# Side-chain substitutions in a nanobody against a glyoxalase-like protein

An acidic surface interspersed with hydrophobic side chains poses a chemical problem: a binder must cover the nonpolar patches without leaving nearby carboxylates and backbone groups deprived of both water and hydrogen-bond partners. The target here, a glyoxalase-like domain-containing protein from Lachnospiraceae, presented such a surface across its helices and loops.

Target sequence, possibly one domain of the protein: MYEYEEECLEVFLKKQAQILGRVEFTTKEEADAFLSDCMACVCENLEEVREYLEEAGMDAYGMSDTELLSQSELFALSGGRFLVVEG

Starting nanobody (VHH): QVQLQESGGGLVQAGGSLRLSCAASGITFRGNTVAWYRQTPGKQRERIAIIFRVGIINYVDSVKGRFTISRDDAKNTMYLQMNSLIPEDTAVYYCNLKDIAGGTRLYFWGRGTQVTVSS

The predicted pose of the binder on its target:
């Protein structure tokens, strides 16, 4: 049904203010549509996050793990995974 | 060929204002997410203002109430109005376009414009 797994939708709905500055979306349908529109990516670990952000033109290889984990684009998922939302 | 070109930077006294512009060629701002970033030496590049393609606008706390991002899609130009400038705003400011409307995740950066705020 949704393009993104339910955990992604639940985490984003809960923490969306981290990137949007406010609560904009309240339903899984809205969250799924927004994440699909942004081509949000599920990364399996922090190294995949680093590679993804580096490809996007950010200097992710120049960031420490702490700096990378502090990025507003990152949303922690279970299993050490991350949802990356860049807009 | 995509190009983003910033202008409007310079030296200004604390408390002053500047307006940055970013003109795009080879790609359109319409339908895309656009942002301003800044970077000081020794620090990572920071996103300070964004217009998401769905129309949502957000700022980092350090510039809220002082800076305003806007765009004019007809002129293919984005702006950053910077008021009440403080020395901590001294940085190179970069225009950023996230090309999602074309079905790819391509990010385009301008060359940057220096803003220096003297006390």
């Amino acid at each position: 049904m949704y393009e993104y797994e339910e955990e992604c939708l639940e985490v984003f709905l809960k923490k969306q203010a981290q990137i949007l500055g406010r609560v904009e979306f309240t339903t899984k349908e809205e969250a799924d549509a927004f994440l699909s529109d942004c081509m949000a990516c599920v990364c399996e670990n922090l190294e995949e996050v680093r590679e993804y952000l580096e490809e996007a033109g950010m200097d992710a290889y120049g960031m420490s793990d702490t700096e990378l984990l502090s990025q507003s684009e990152l949303f922690a998922l279970s299993g050490g995974r991350f949802l990356v939302v860049e807009g | 060929q995509v190009q983003l070109q910033e202008s409007g930077g310079g030296l200004v006294q604390a408390g002053g204002s500047l307006r940055l512009s970013c003109a795009a060629s080879g790609i359109t701002f319409r339908g895309n997410t656009v942002a301003w970033y800044r970077q000081t030496p020794g620090k990572q590049r920071e996103r300070i203002a964004i217009i998401f393609r769905v129309g949502i606008i957000n700022y980092v706390d350090s510039v809220k109430g002082r800076f305003t991002i806007s765009r004019d899609d007809a002129k293919n130009t984005m702006y950053l109005q910077m008021n009440s400038l403080i020395p901590e705003d001294t940085a190179v400011y970069y225009c950023n376009l996230k090309d999602i409307a074309g079905g790819t995740r391509l990010y385009f950066w301008g060359r940057g414009t220096q803003v220096t705020v003297s006390s």

Residues were numbered sequentially along each chain, not by an antibody scheme. Each step made one substitution in the template, the best design up to that point. All structures and effects on binding were computed, not measured, and reflect how a predictive model rated the interface.

## Step 1: F52I

F52I, in CDR2, was predicted to diminish binding greatly. The phenylalanine had rested against target residues I19, L20, F34 and G87, whereas the isoleucine variant could not be placed reliably on the target. A smaller, branched side chain probably could not span this patch as the flat ring had.

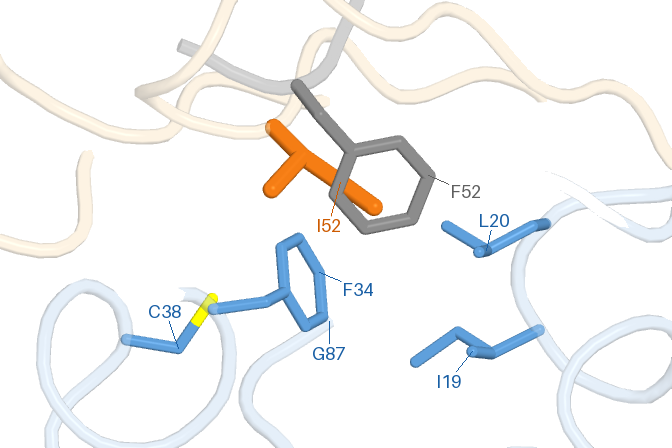
F52I, with the old side chain in gray, the new one in orange, and target residues I19, L20, F34, C38 and G87 in blue. The close-ups each come from a single predicted structure, whose polar contacts are dashed; some don't hold up in repeat predictions, and the text doesn't count them.

## Step 2: I56H

The calculation strongly disfavored I56H, also in CDR2. Isoleucine had lain against the target's L20 and E24, and with histidine no dependable binding geometry emerged. A polar imidazole may have been a poor cover for the leucine.

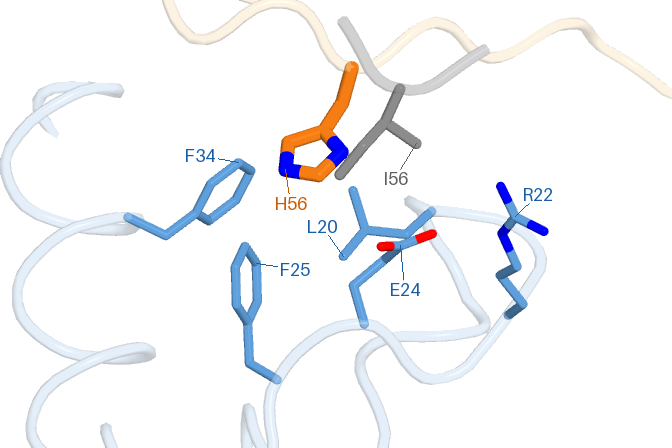
I56H with target residues L20, R22, E24, F25 and F34.

## Step 3: N58Q

With N58Q in CDR2, the modelled interaction became much weaker. Asparagine had hydrogen-bonded to the backbone of target I19 and touched L20. Glutamine retained the amide but left the complex uncertain, suggesting that one extra methylene put this group out of register with the backbone.

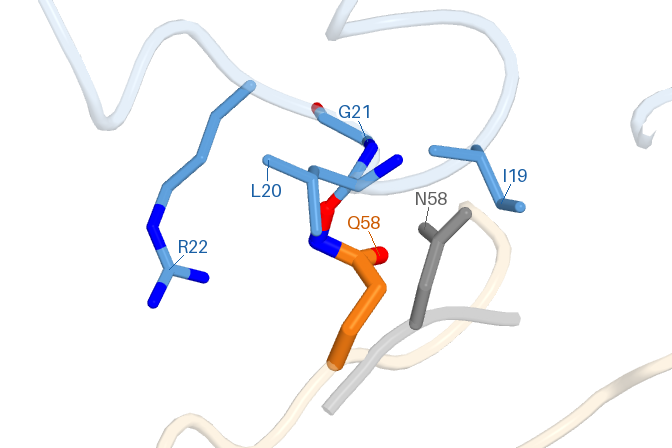
N58Q beside target residues I19, L20, G21 and R22.

## Step 4: F52L

F52L was far inferior by the score. Leucine branches farther from the backbone than isoleucine, yet it too gave no trustworthy complex. The target patch of I19, L20, F34 and G87 apparently called for the breadth of a ring as well as hydrophobicity.

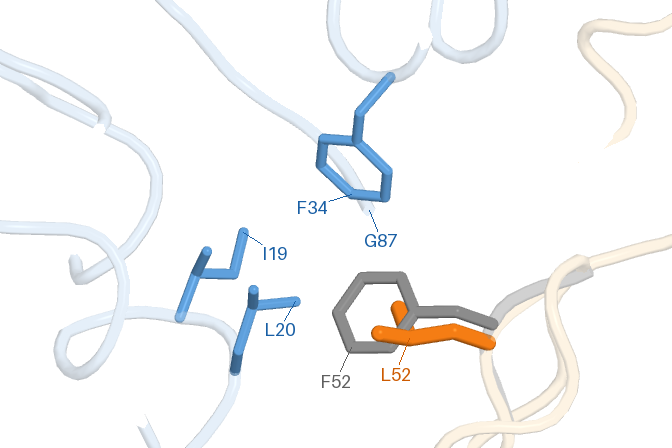
F52L among target residues I19, L20, F34 and G87.

## Step 5: Y107H

Y107H, in CDR3, was predicted to boost binding and entered the template. Tyrosine had leaned on target A56 and E86. Histidine kept the A56 contact, reached M58 and hydrogen-bonded to E86, while its backbone bonded to that of A56. The shorter ring plausibly placed a donor better for the carboxylate. Elsewhere, binder Q44 met target E67, and binder I100 left target M39.

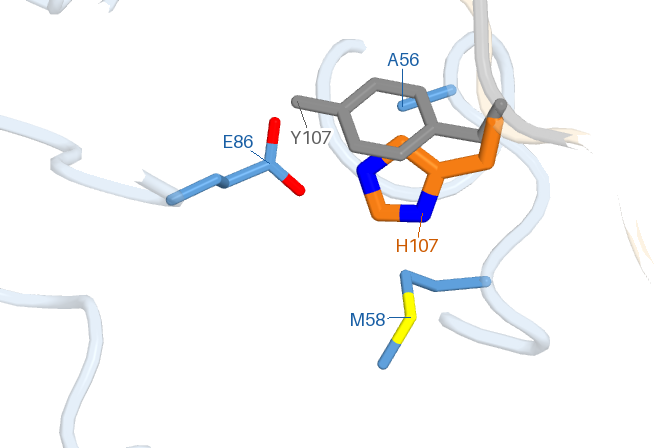
Y107H with target residues A56, M58 and E86.

## Step 6: D99Y

The calculation favored D99Y in CDR3, and it was carried forward. Neither residue made a persistent target contact. Binder Q44 moved from target E67 to M63, and binder R45 and I100 gained contacts with target M58 and C38, respectively. Binder H107 and W109 lost hydrogen bonds to the target backbone at A56 and G57. These mixed shifts offered no clear explanation, although removing a negative charge near an acidic target, or reshaping the loop, may have helped.

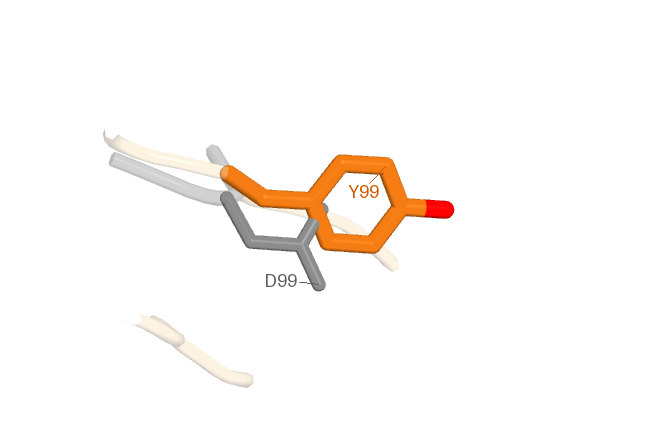
D99Y, with no target residue near enough to be drawn.

## Step 7: R105S

R105S, in CDR3, was predicted to be highly deleterious. Arginine had hydrogen-bonded to the backbone of target C38 and M39, and had both bonded to and rested on Y52. Serine only grazed M39 and Y52, presumably being too short to replace these interactions. Binder T33, R45 and F52 also lost their packing against target G87, M58 and F34, respectively.

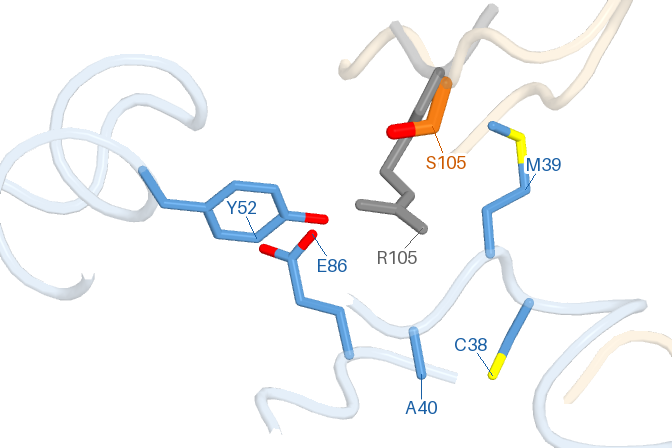
R105S with target residues C38, M39, A40, Y52 and E86.

## Step 8: F52L

Repeated in the template carrying Y107H and D99Y, F52L again made the modelled interaction much weaker. The ring's contacts with target I19, L20, F34 and G87 gave way to an uncertain placement, so the CDR3 changes had apparently not made it dispensable.

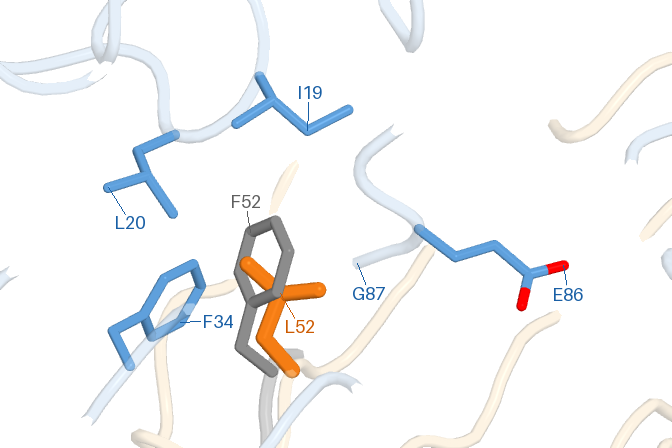
F52L with target residues I19, L20, F34, E86 and G87.

## Step 9: V54W

V54W, in CDR2, was inferior by the score. Valine had touched target F34, while tryptophan spread over F25, A33, F34 and D37 and hydrogen-bonded to D37. The added contacts did not explain the result. Possibly the indole was costly to accommodate beside D37, the salt-bridge partner of binder R53.

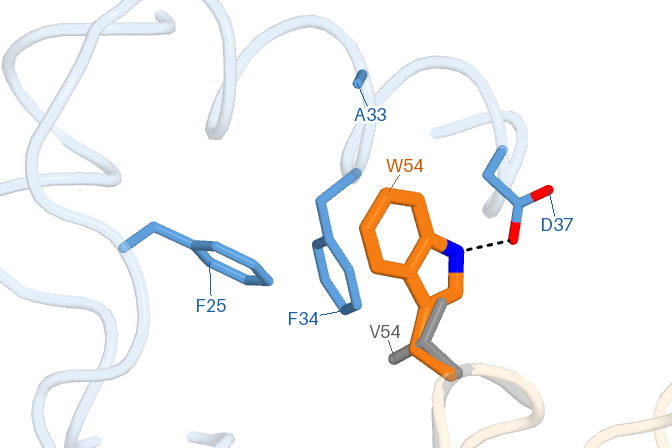
V54W beside target residues F25, A33, F34 and D37.

## Step 10: N58Y

N58Y was predicted to diminish binding sharply. Tyrosine lay along target I19, L20 and G21 but lacked the hydrogen bond to the I19 backbone. Also lost were the salt bridge from binder R47 to target E73 and the contacts of binder Y37 and F52 with target M58 and I19. Together with N58Q, this suggested a need for a short, precisely placed amide.

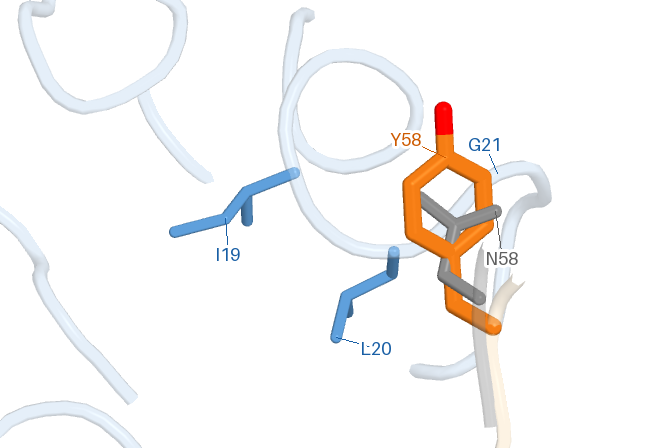
N58Y with target residues I19, L20 and G21.

## Step 11: L106S

The modelled interaction grew stronger with L106S in CDR3, which joined the template. Neither side chain engaged the target consistently, and binder F52 lost its contact with target F34, so the contacts left the gain unexplained. A small polar residue may have better suited the loop's conformation or solvent exposure.

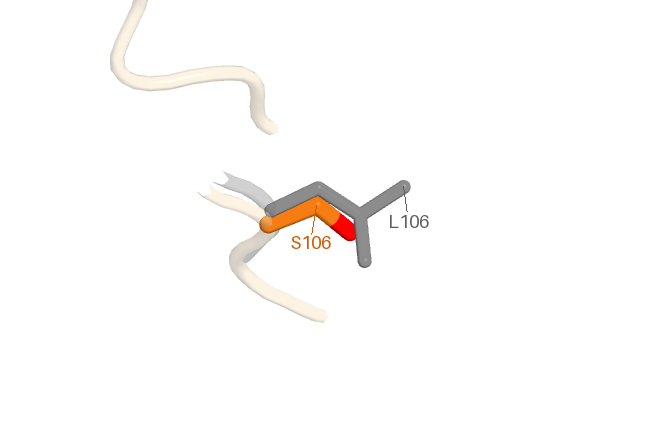
L106S, with no target residue close enough to show.

## Step 12: I100L

I100L, in CDR3, was strongly disfavored by the calculation. Isoleucine had fitted against target C38 and M39, whereas leucine retained only M39, although binder R105 gained packing against target E86. Because the two side chains are isomers, the penalty probably reflected shape, with branching near the backbone helping to cover C38.

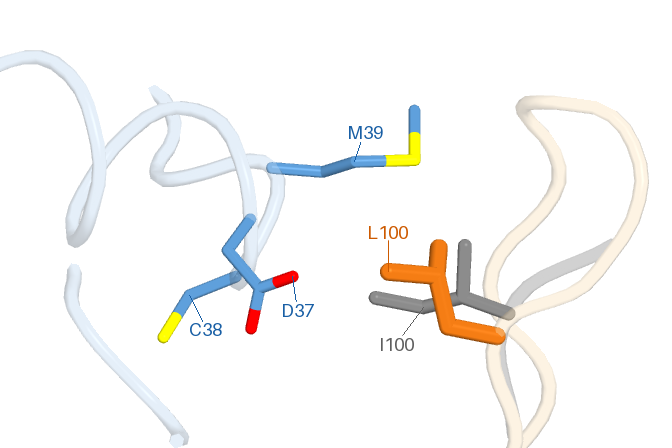
I100L beside target residues D37, C38 and M39.

## Step 13: R105P

R105P proved far inferior by the score. In this template, arginine hydrogen-bonded to target Y52 and the backbone of C38 and G87, formed a salt bridge with E86, and lay against M39. Proline, which has no hydrogen-bond donor, kept only the M39 contact. Binder H107 and W109 found new contacts along target A56 to M58, but these apparently could not replace the polar network.

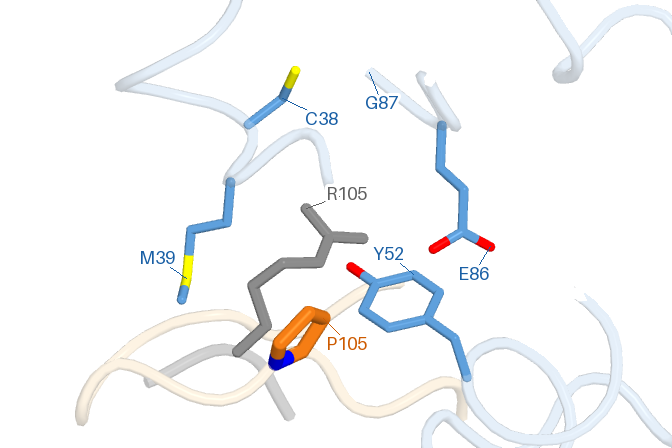
R105P with target residues C38, M39, Y52, E86 and G87.

## Step 14: H107Y

The reversion H107Y was predicted to be deleterious. Tyrosine touched target A56 and E86 but did not reproduce histidine's hydrogen bond to E86. Binder R105 also lost its salt bridge to that glutamate, while gaining contacts with target M39 and Y52. As in step 5, histidine seemed the better neighbor for the carboxylate.

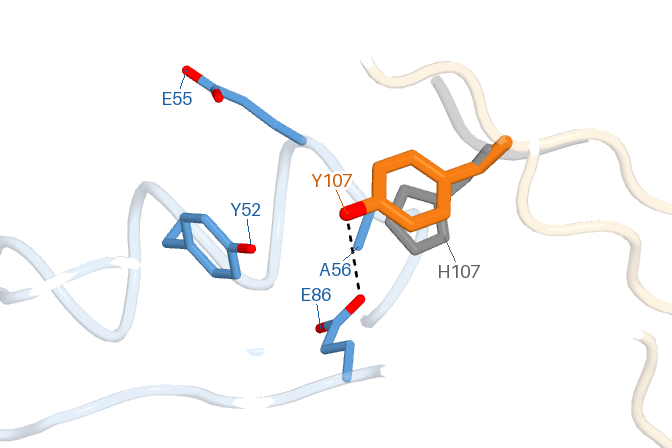
H107Y with target residues Y52, E55, A56 and E86.

## Step 15: T104H

T104H, in CDR3, was predicted to be roughly neutral and was not retained. Both threonine and histidine merely brushed target M39, consistent with a peripheral position where neither contributed much.

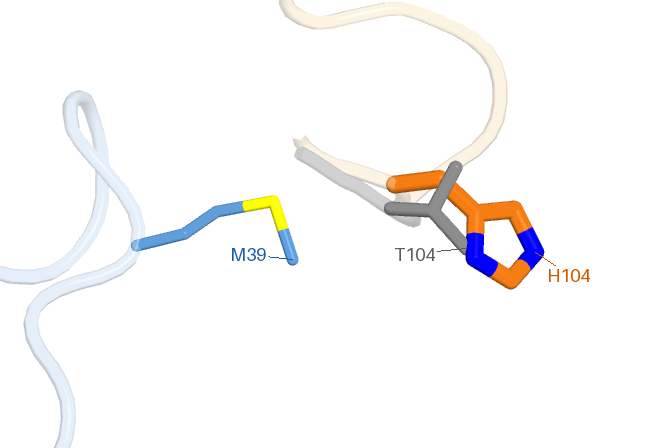
T104H near target residue M39.

## Step 16: T33I

With T33I in CDR1, the modelled interaction weakened greatly. Threonine had touched target G87 and hydrogen-bonded to its backbone, whereas isoleucine only skimmed C38. Binder I50, F52 and I57 gained contacts, but binder I56 left target L20 and binder R105 lost its salt bridge to target E86. The hydroxyl had probably helped to anchor the end of the target chain.

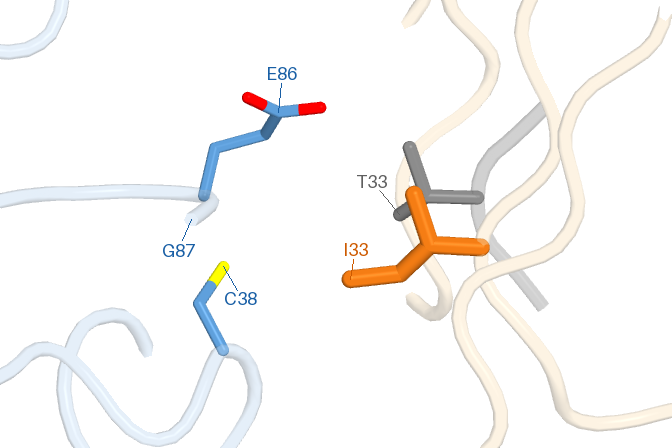
T33I with target residues C38, E86 and G87.

## Step 17: R105Y

The calculation disfavored R105Y. Tyrosine settled against target C38 and M39 but made none of arginine's hydrogen bonds and no salt bridge to E86. The penalty was milder than with serine or proline, perhaps because a large ring still filled some of the vacated space.

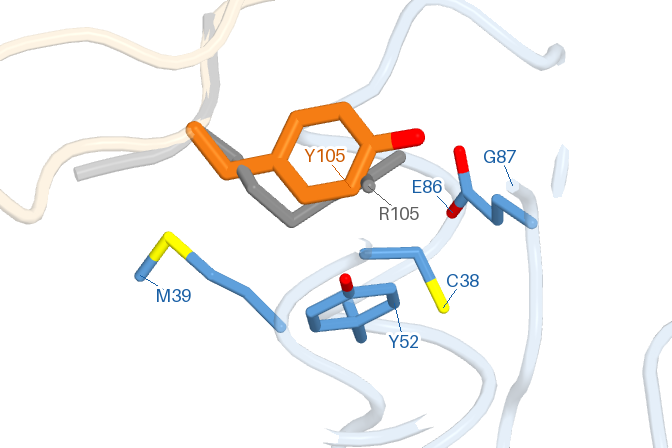
R105Y among target residues C38, M39, Y52, E86 and G87.

## Step 18: I50H

I50H, in CDR2, was predicted to diminish binding severely. Isoleucine had made only marginal contact with target E86, as histidine did with I19, and binder R105 gained a hydrogen bond to the backbone of target M39. These changes did not account for the loss. Isoleucine may instead have supported neighboring binder side chains.

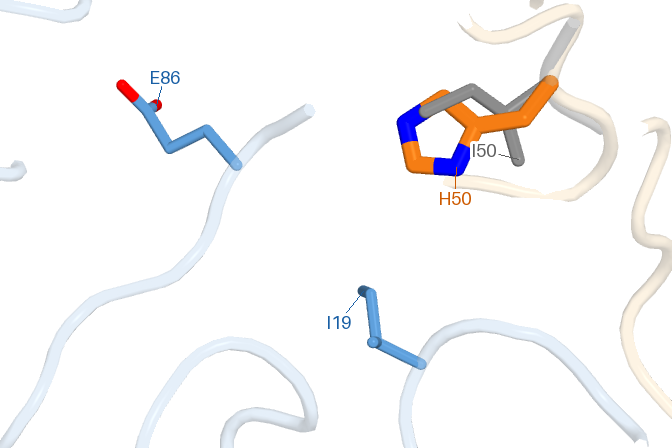
I50H with target residues I19 and E86.

## The design combining D99Y, L106S and Y107H

The best design overall carried these three CDR3 substitutions. It was far superior to the starting nanobody by the score, and its interface was predicted with confidence.

Final sequence: QVQLQESGGGLVQAGGSLRLSCAASGITFRGNTVAWYRQTPGKQRERIAIIFRVGIINYVDSVKGRFTISRDDAKNTMYLQMNSLIPEDTAVYYCNLKYIAGGTRSHFWGRGTQVTVSS

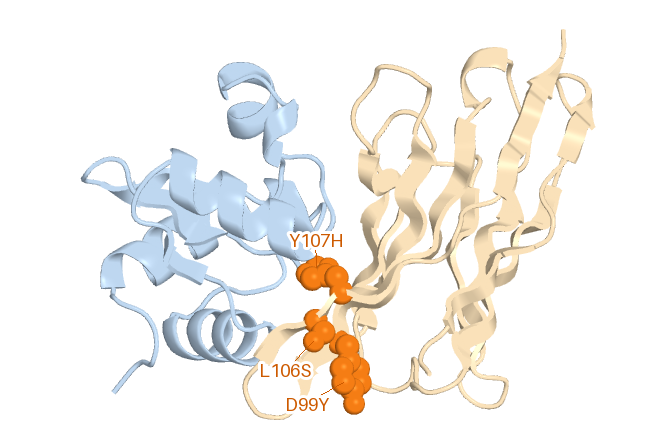
The whole final complex, with the target in pale blue, the binder in pale orange and the side chains that differ from the start as orange spheres.

## What the target asked of a binder

In CDR2, the predictions favored aromatic F52 over target I19, L20 and G87, aliphatic I56 against target L20, and the short amide of N58 at the target's I19 backbone. Compact V54 was preferred to tryptophan beside target F34, and nonpolar I50 to histidine.

Around the end of the target chain, they favored well-placed hydrogen-bond donors: binder T33 for target G87, binder H107 for target E86, and the long, cationic R105 linking target C38, Y52, E86 and G87. Nearby, the binder's β-branched I100 covered target C38 and M39. Tyrosine at binder position 99 and serine at 106 were also favored, probably for indirect reasons. Salt bridges from binder R47 and R53 to target E73 and D37, and framework packing around target M58, completed the modelled interface but were not probed by substitution.

The calculations argued against removing these donors, replacing the F52 ring with an aliphatic chain, or adding bulk merely to gain contacts. Even the conservative N58Q and I100L carried large predicted penalties, so the favored side chains were those that matched the site in reach and shape as well as in chemical class.